# Designing a minibinder against microplusin

Microplusin is an antimicrobial protein from hard ticks (Ixodidae).

Target sequence: MKTFSCFLLVAFLCIDWAQSTELPRTCKLDDNARKVLIACVKETSGNEMMTKINAIGKTLNCGEDMECGIKKACTEFQGSLEKVGKGILQEEDVPKVRQIFNACLDKH

The site is mostly helical with some loops, and mixes nonpolar side chains, charged ones and exposed backbone. The binder is a helical protein of 78 residues.

Starting binder: SEELKREVARLRQRVRELRQQLVLMIQAGAPGPREKIEVLIEVNDKLDEVKELEAQGQYRAAISVLKQAIALLEQAIQ

Co-folded model of the target and the binder:
Amino acid sequence: MKTFSCFLLVAFLCIDWAQSTELPRTCKLDDNARKVLIACVKETSGNEMMTKINAIGKTLNCGEDMECGIKKACTEFQGSLEKVGKGILQEEDVPKVRQIFNACLDKH
Amino acid sequence: SEELKREVARLRQRVRELRQQLVLMIQAGAPGPREKIEVLIEVNDKLDEVKELEAQGQYRAAISVLKQAIALLEQAIQ
């Protein structure tokens, strides 16, 4: 085995470690970007998906206020709304919520 | 082994039931909601670990992680 393979393994571990310690993209947004994200998520999500996203906010004692939910997830749990909500969402819904938020984040 | 796969499935279902119970308790105003949410997050990380262990064929290890998740949930529900 070449030393190159050893470097790749170390780089892989560093990427995993760095990814696990960084704040989510939603936590790095300023107030305007967050409002744009929230509007995009509401516009992109159908009623059924919005009910599921709002269930996360209700568990955080934010009701249907997504800004409250995002801020609490970031400040109290160091996580995205989707990550905090994984225990609430059905397993098949987790990737759908993630996809919606990522698509809206990628726009801005 | 088919027996170990069935045990994994049973324990996954038990975790699902306890997660739902804990969520309902938080929504009903049970004390310590932050600590309970932290348990839900940790349990989800453990479920991701179980998925990886199952993919590697390590069913006994997956069962051990699932039992740890159940213990956390039961403790948070008390």

Initially, binder helix 1 reaches target T59, K86, I88 and E91, while helix 2 meets target T59, E76, F77, V84 and K86. All structures and binding outcomes here are computed predictions, not experimental measurements. Each variant is built on and compared with the reference, the best design so far.

## V to L at position 23, Q to K at position 27, E to K at position 38

Q: How do these mutations across helices 1 and 2 fare?

A: The variant ranks worse. L23 and K38 still touch target I88 and F77, respectively. However, K27 loses glutamine's hydrogen bond to target T59, and binder I26 also leaves T59. That loosening may explain the result, though no mutation is isolated.

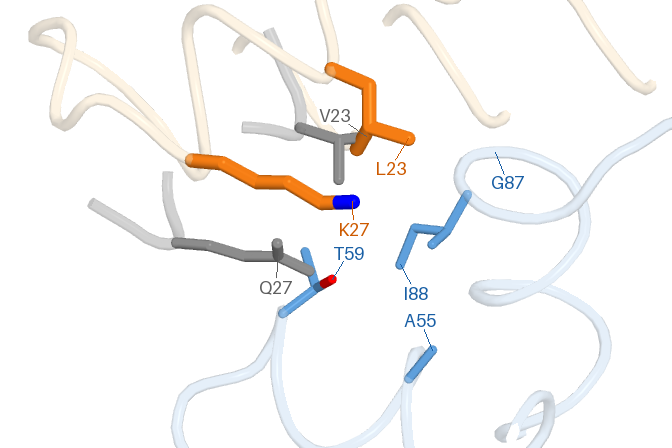
Binder positions 23 (V to L) and 27 (Q to K) near target T59 and I88, with old side chains gray, new ones orange and target residues blue. These views use one predicted model apiece and draw its polar contacts as dashes; a bond that most other predictions lack is treated as absent in the text.

## R to Y at position 19, I to Y at position 37, I to L at position 41

Q: What follows from changing these interface residues together?

A: The combination is predicted to be very damaging, and no reliable pose emerges. In the reference, R19 hydrogen-bonds to the target K86 backbone, I37 rests on target T59 and F77, and I41 on F77 and V84. Any of these could be disrupted.

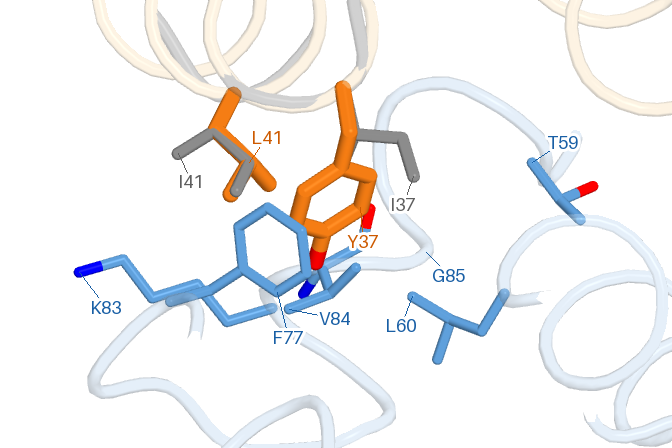
I to Y at 37 and I to L at 41, overlaid on the earlier pose near target T59, F77 and V84.

## V to S at position 23

Q: What does a small polar residue do here in helix 1?

A: It ranks worse, with an uncertain pose. V23 lies against target I88, and serine probably offers too little nonpolar surface to cover it.

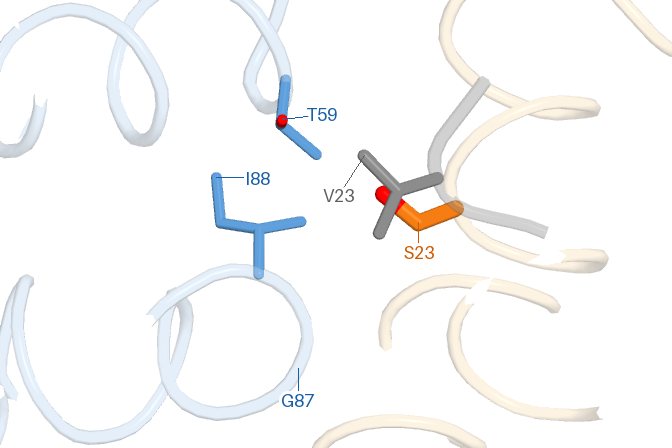
V to S at 23, near target I88.

## D to E at position 45

Q: Does lengthening this helix 2 acid matter?

A: Yes, the variant ranks better and becomes the reference. D45 has no steady partner, whereas E45 forms a salt bridge with target K83, probably thanks to its extra methylene. Binder I41 also gains contact with K83, and Q27 with target K58 and T59.

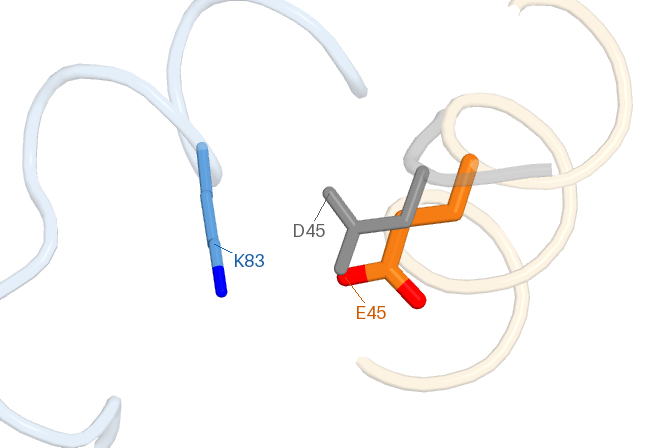
D to E at 45, near target K83.

## R to F at position 12, R to K at position 19, I to A at position 41

Q: How does this trio compare?

A: It ranks worse. F12 lies against target E91, which R12 only grazes in the reference. R19 hydrogen-bonds to the backbone of target K86, G87 and L89, while K19 keeps only L89. A41 retains target K83 but loses F77 and V84, plausibly costing nonpolar burial. Individual effects cannot be separated.

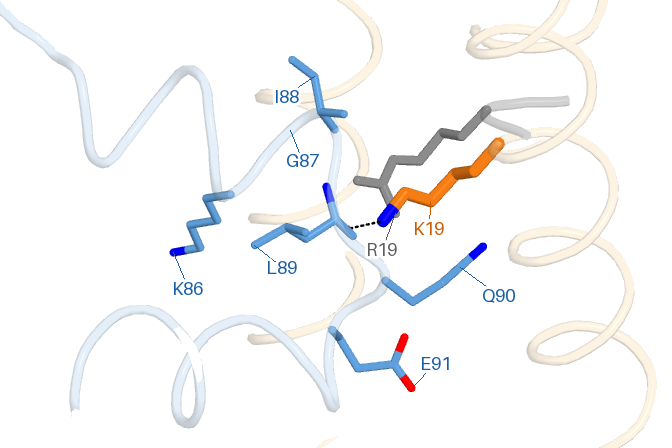
R to K at 19, near target K86, G87 and L89.

## I to E at position 26

Q: What happens with an acid at this helix 1 position?

A: The variant ranks far worse and has no dependable pose. I26 sits against target T59, and a carboxylate there would likely shed water without finding a compensating charge.

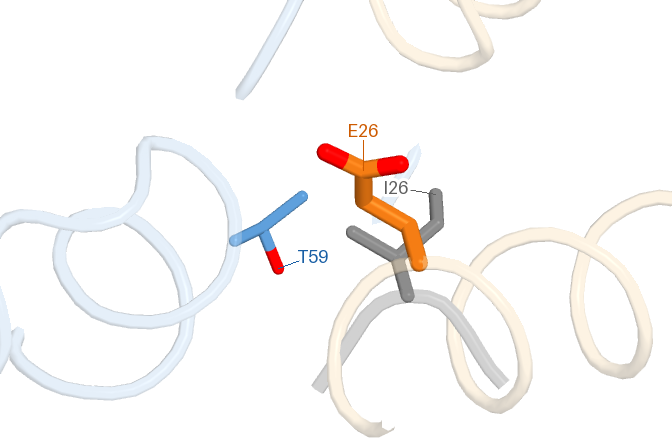
I to E at 26, near target T59.

## R to M at position 12

Q: What is the effect of removing this helix 1 charge?

A: It is predicted to be highly damaging, leaving the pose unresolved. R12 only brushes target E91 in the reference, so direct contacts do not explain the size of the drop. Longer-range attraction may contribute.

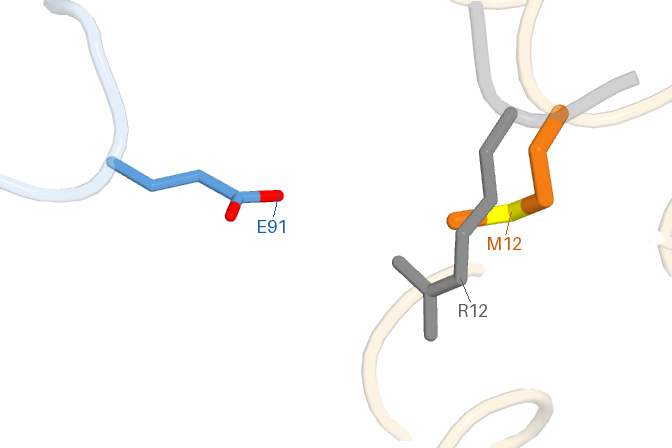
R to M at 12, near target E91.

## L to F at position 40

Q: How does an aromatic ring fare here in helix 2?

A: It ranks worse. L40 rests on target G87; F40 also reaches I88, and binder I37 gains target L60. Yet binder R19 loses its hydrogen bonds to the target backbone. The ring may crowd that stretch, trading polar anchoring for extra packing.

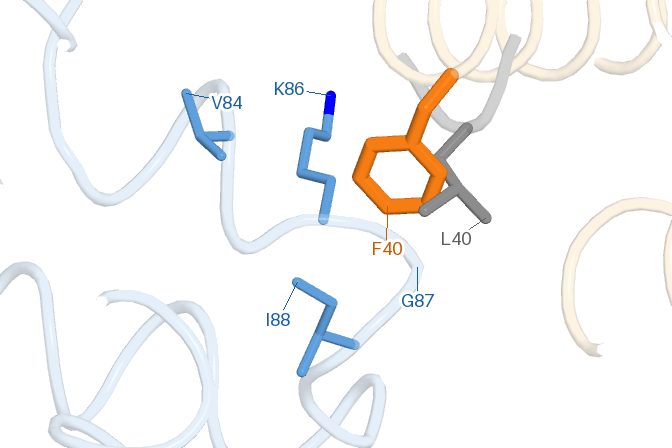
L to F at 40, near target G87 and I88.

## R to M at position 19, I to P at position 37, L to A at position 40

Q: What do these nonpolar replacements do?

A: Together they rank far worse, without a trustworthy pose. Methionine cannot reproduce R19's hydrogen bonds to the target backbone, proline may distort helix 2 beside target T59 and F77, and alanine offers less cover for target G87. Each could contribute.

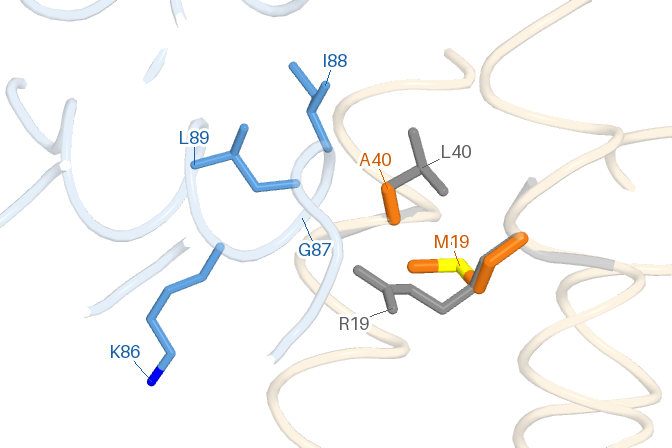
R to M at 19 and L to A at 40, overlaid on the earlier pose near target K86 to L89.

## Q to N at position 20, I to N at position 26, L to T at position 40

Q: What comes of these smaller or more polar side chains?

A: The predicted damage is large, and the binder's placement is uncertain. Q20 scarcely meets target Q90, so losing the nonpolar contacts of I26 with target T59 and L40 with target G87 seems the likelier cause.

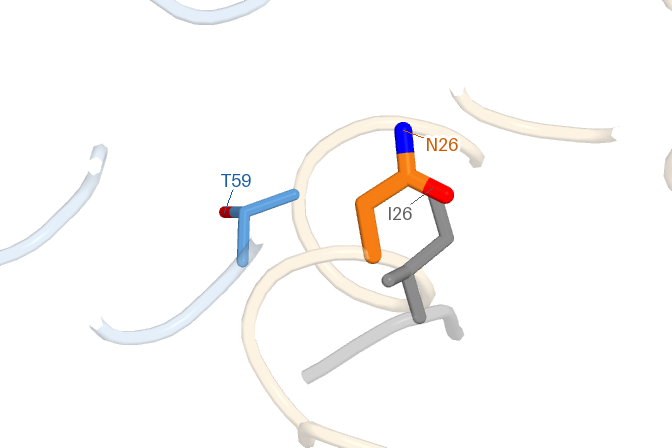
I to N at 26, overlaid on the earlier pose near target T59.

## R to K at position 19

Q: What does this helix 1 mutation do on its own?

A: It is predicted to be advantageous and is carried forward. K19 keeps arginine's hydrogen bonds to the backbone of target G87 and L89, but not K86. Binder R12 gains a salt bridge with target E91, and L47 settles against E91 too. The smaller charged group may let the binder seat better, which suggests the earlier trio containing K19 suffered from its other mutations.

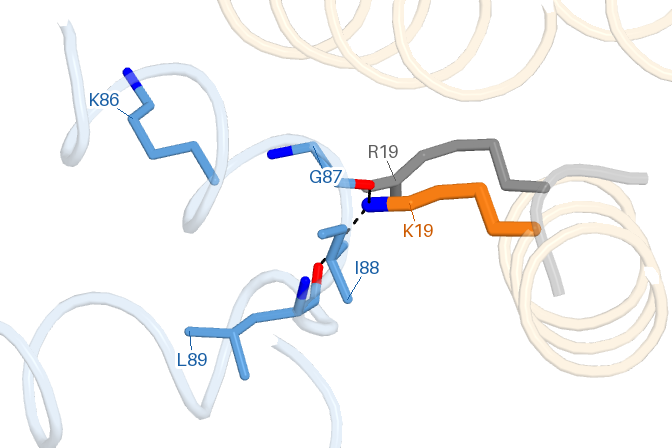
R to K at 19, near target K86, G87 and L89.

## L to E at position 24, I to V at position 26, R to P at position 34

Q: How does this set affect the ranking?

A: The variant ranks far worse. Position 24 has no steady target contact either way, and V26 still meets target T59. R34 lies against target E76 and F77, bonding to both the carboxylate and backbone of E76, while P34 merely grazes F77. Despite binder K19 gaining a bond to the target K86 backbone, losing the R34 anchor is a plausible, unisolated cause.

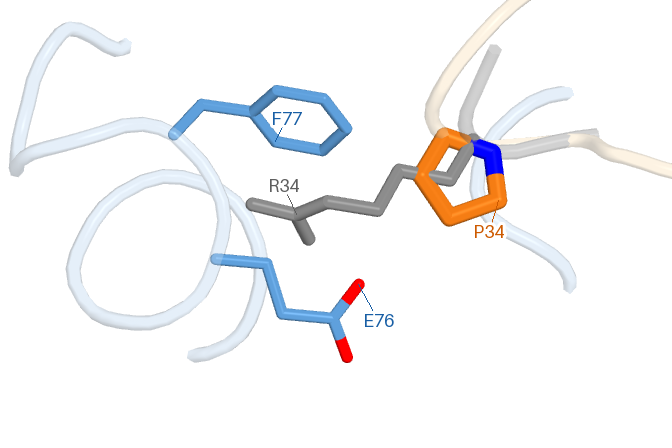
R to P at 34, near target E76 and F77.

## V to I at position 23, K to R at position 51, L to M at position 66

Q: What results from a conservative mutation in each helix?

A: The variant ranks better, and all three mutations enter the reference. I23 stays on target I88, and position 66 has no steady target contact before or after. Unlike K51, R51 forms a salt bridge with target E91, though it also approaches the positive target K86. Binder R12 gains packing on E91, while R16 loses its salt bridge to target E92 and Q27 its packing on target T59. The new bridge may help, but credit cannot be assigned.

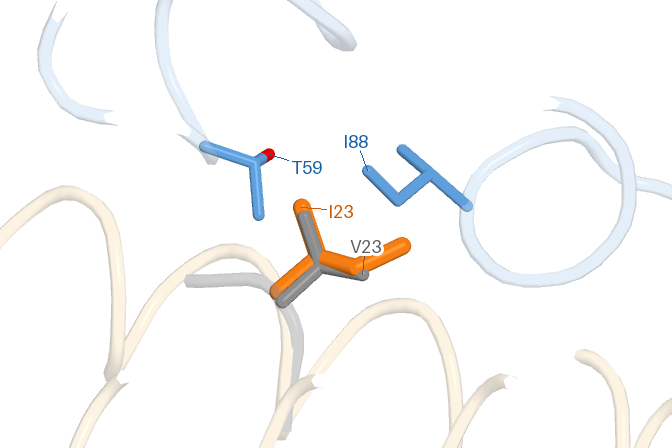
V to I at 23, near target T59 and I88.

## N to G at position 44

Q: What happens when this helix 2 side chain is removed?

A: The mutation is predicted to be advantageous and is kept. N44 presses on target K86, whereas G44 only skims K86 and G87. Binder R51 no longer sits close to K86 and R16 regains target E92, although Q27 loses a hydrogen bond to the target A55 backbone. The freed space may ease the fit, despite glycine's usual cost to a helix.

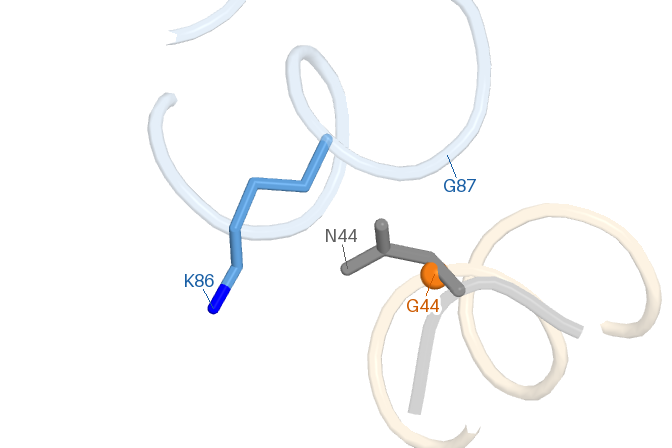
N to G at 44, near target K86 and G87.

## R to Q at position 12, R to Y at position 16, R to K at position 34

Q: How does replacing these arginines turn out?

A: The variant ranks worse. Q12 loses target E91, Y16 keeps packing on target Q90 but loses E92, and K34 keeps target F77 but loses E76. Binder E38 gains contact with F77, which probably cannot offset the missing salt bridges.

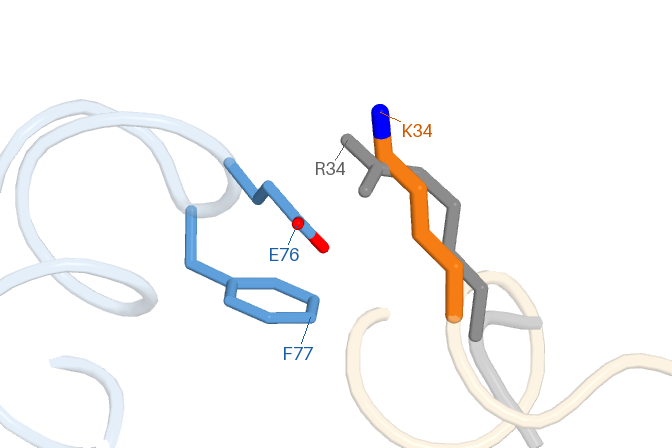
R to K at 34, near target E76 and F77.

## L to N at position 40

Q: How does an amide compare with leucine here?

A: It ranks worse. N40 stays against target G87 and hydrogen-bonds to its backbone, but binder K19 switches from G87 to the target K86 backbone. As with phenylalanine, position 19's bonding changes, suggesting that leucine covers G87 without disturbing it.

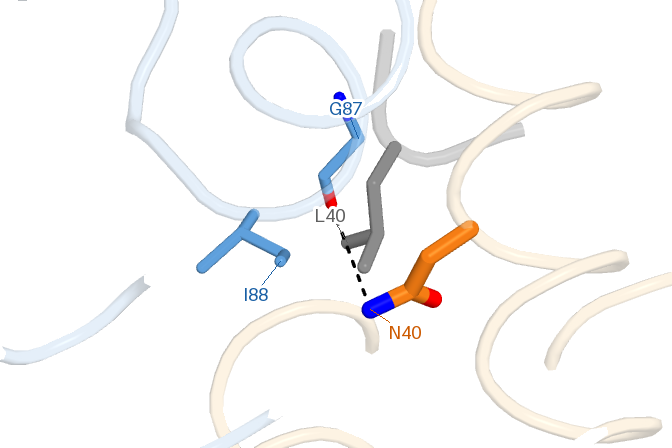
L to N at 40, near target G87 and I88.

## L to M at position 47

Q: Does a more flexible side chain matter here in helix 2?

A: It is predicted to be tolerated, ranking about the same, so the reference keeps leucine. Both residues rest on target E91, apparently supplying similar nonpolar contact.

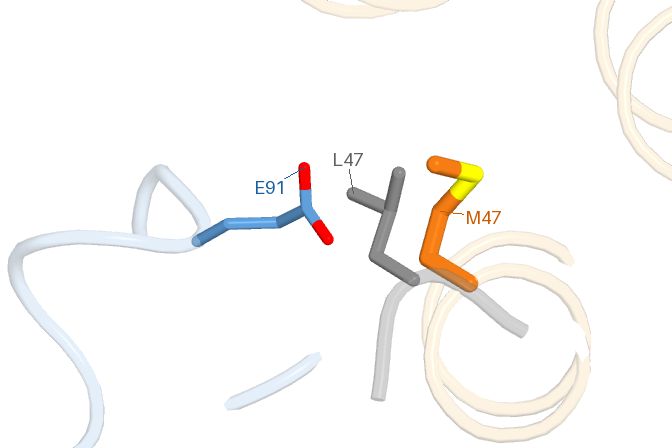
L to M at 47, near target E91.

## I to Y at position 41

Q: What does tyrosine do at this helix 2 position?

A: The variant ranks worse. I41 contacts target F77, K83 and V84, but Y41 keeps only K83, as alanine did. Shape appears to matter more than added size.

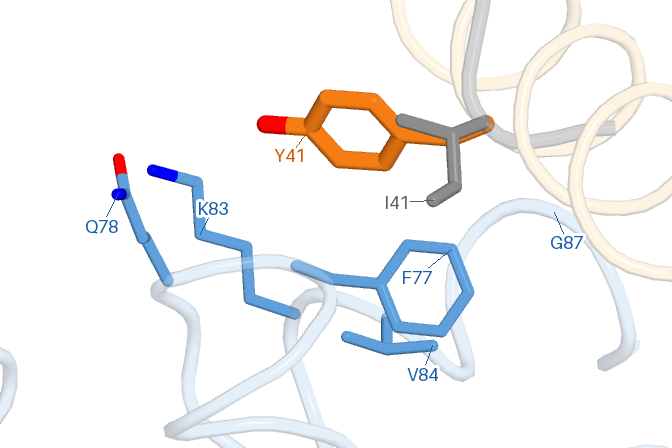
I to Y at 41, near target F77, K83 and V84.

## R to F at position 16, I to F at position 37, L to K at position 40

Q: Where does this combination rank?

A: It ranks far worse, with no credible pose. F16 cannot replace R16's salt bridge to target E92, F37 may crowd target T59 and F77, and K40 puts a charge where leucine covers target G87. Their shares of the loss are unknown.

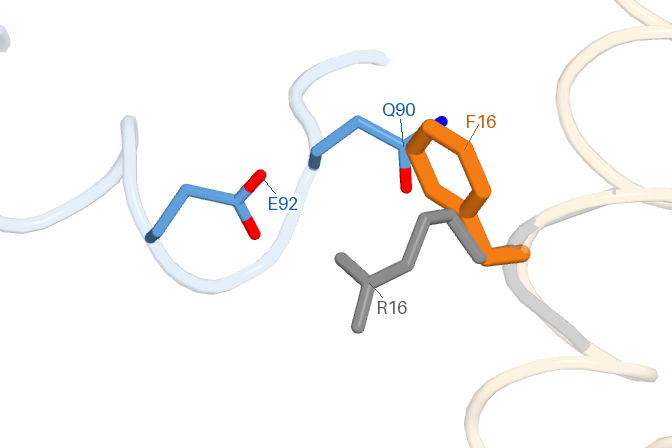
R to F at 16, overlaid on the earlier pose near target Q90 and E92.

## What this target wants from a binder

The best design is the variant that introduces G44, also carrying K19, I23, E45, R51 and M66. It ranks far better than the start, with a confidently predicted interface.

Final binder: SEELKREVARLRQRVRELKQQLILMIQAGAPGPREKIEVLIEVGEKLDEVRELEAQGQYRAAISVMKQAIALLEQAIQ

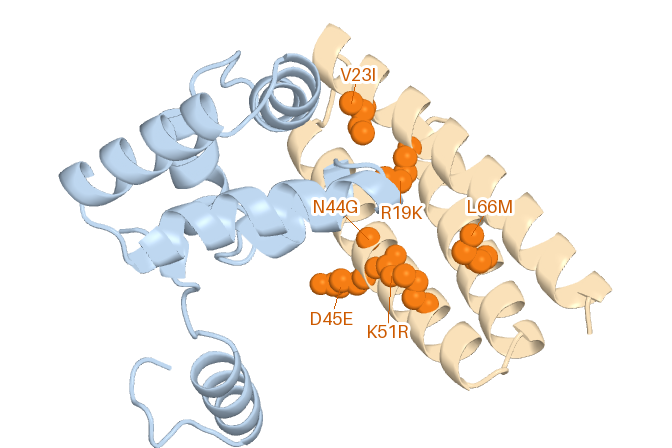
The final complex, with the target pale blue, the binder pale orange and side chains that differ from the start as orange spheres.

The predictions favor a center of branched nonpolar residues: binder I23 on target I88, I26 on T59, I37 on T59 and F77, L40 on G87, and I41 on F77, K83 and V84. Binder Q27 adds a hydrogen bond to T59.

Around this center, they favor complementary charges. Binder R12 and R51 pair with target E91, R16 with E92, R34 with E76, and E45 and D48 with K83 and K86, respectively. Lysine is preferred to arginine at position 19 against the target backbone, glycine to asparagine at 44, and leucine or methionine serves at 47.

Single mutations argue against serine at 23, glutamate at 26, methionine at 12, phenylalanine or asparagine at 40, and tyrosine at 41. Prolines in helix 2 and aromatics at 37 also look unfavorable, though they appear only in combinations. An added contact is a poor guide when it displaces an existing one.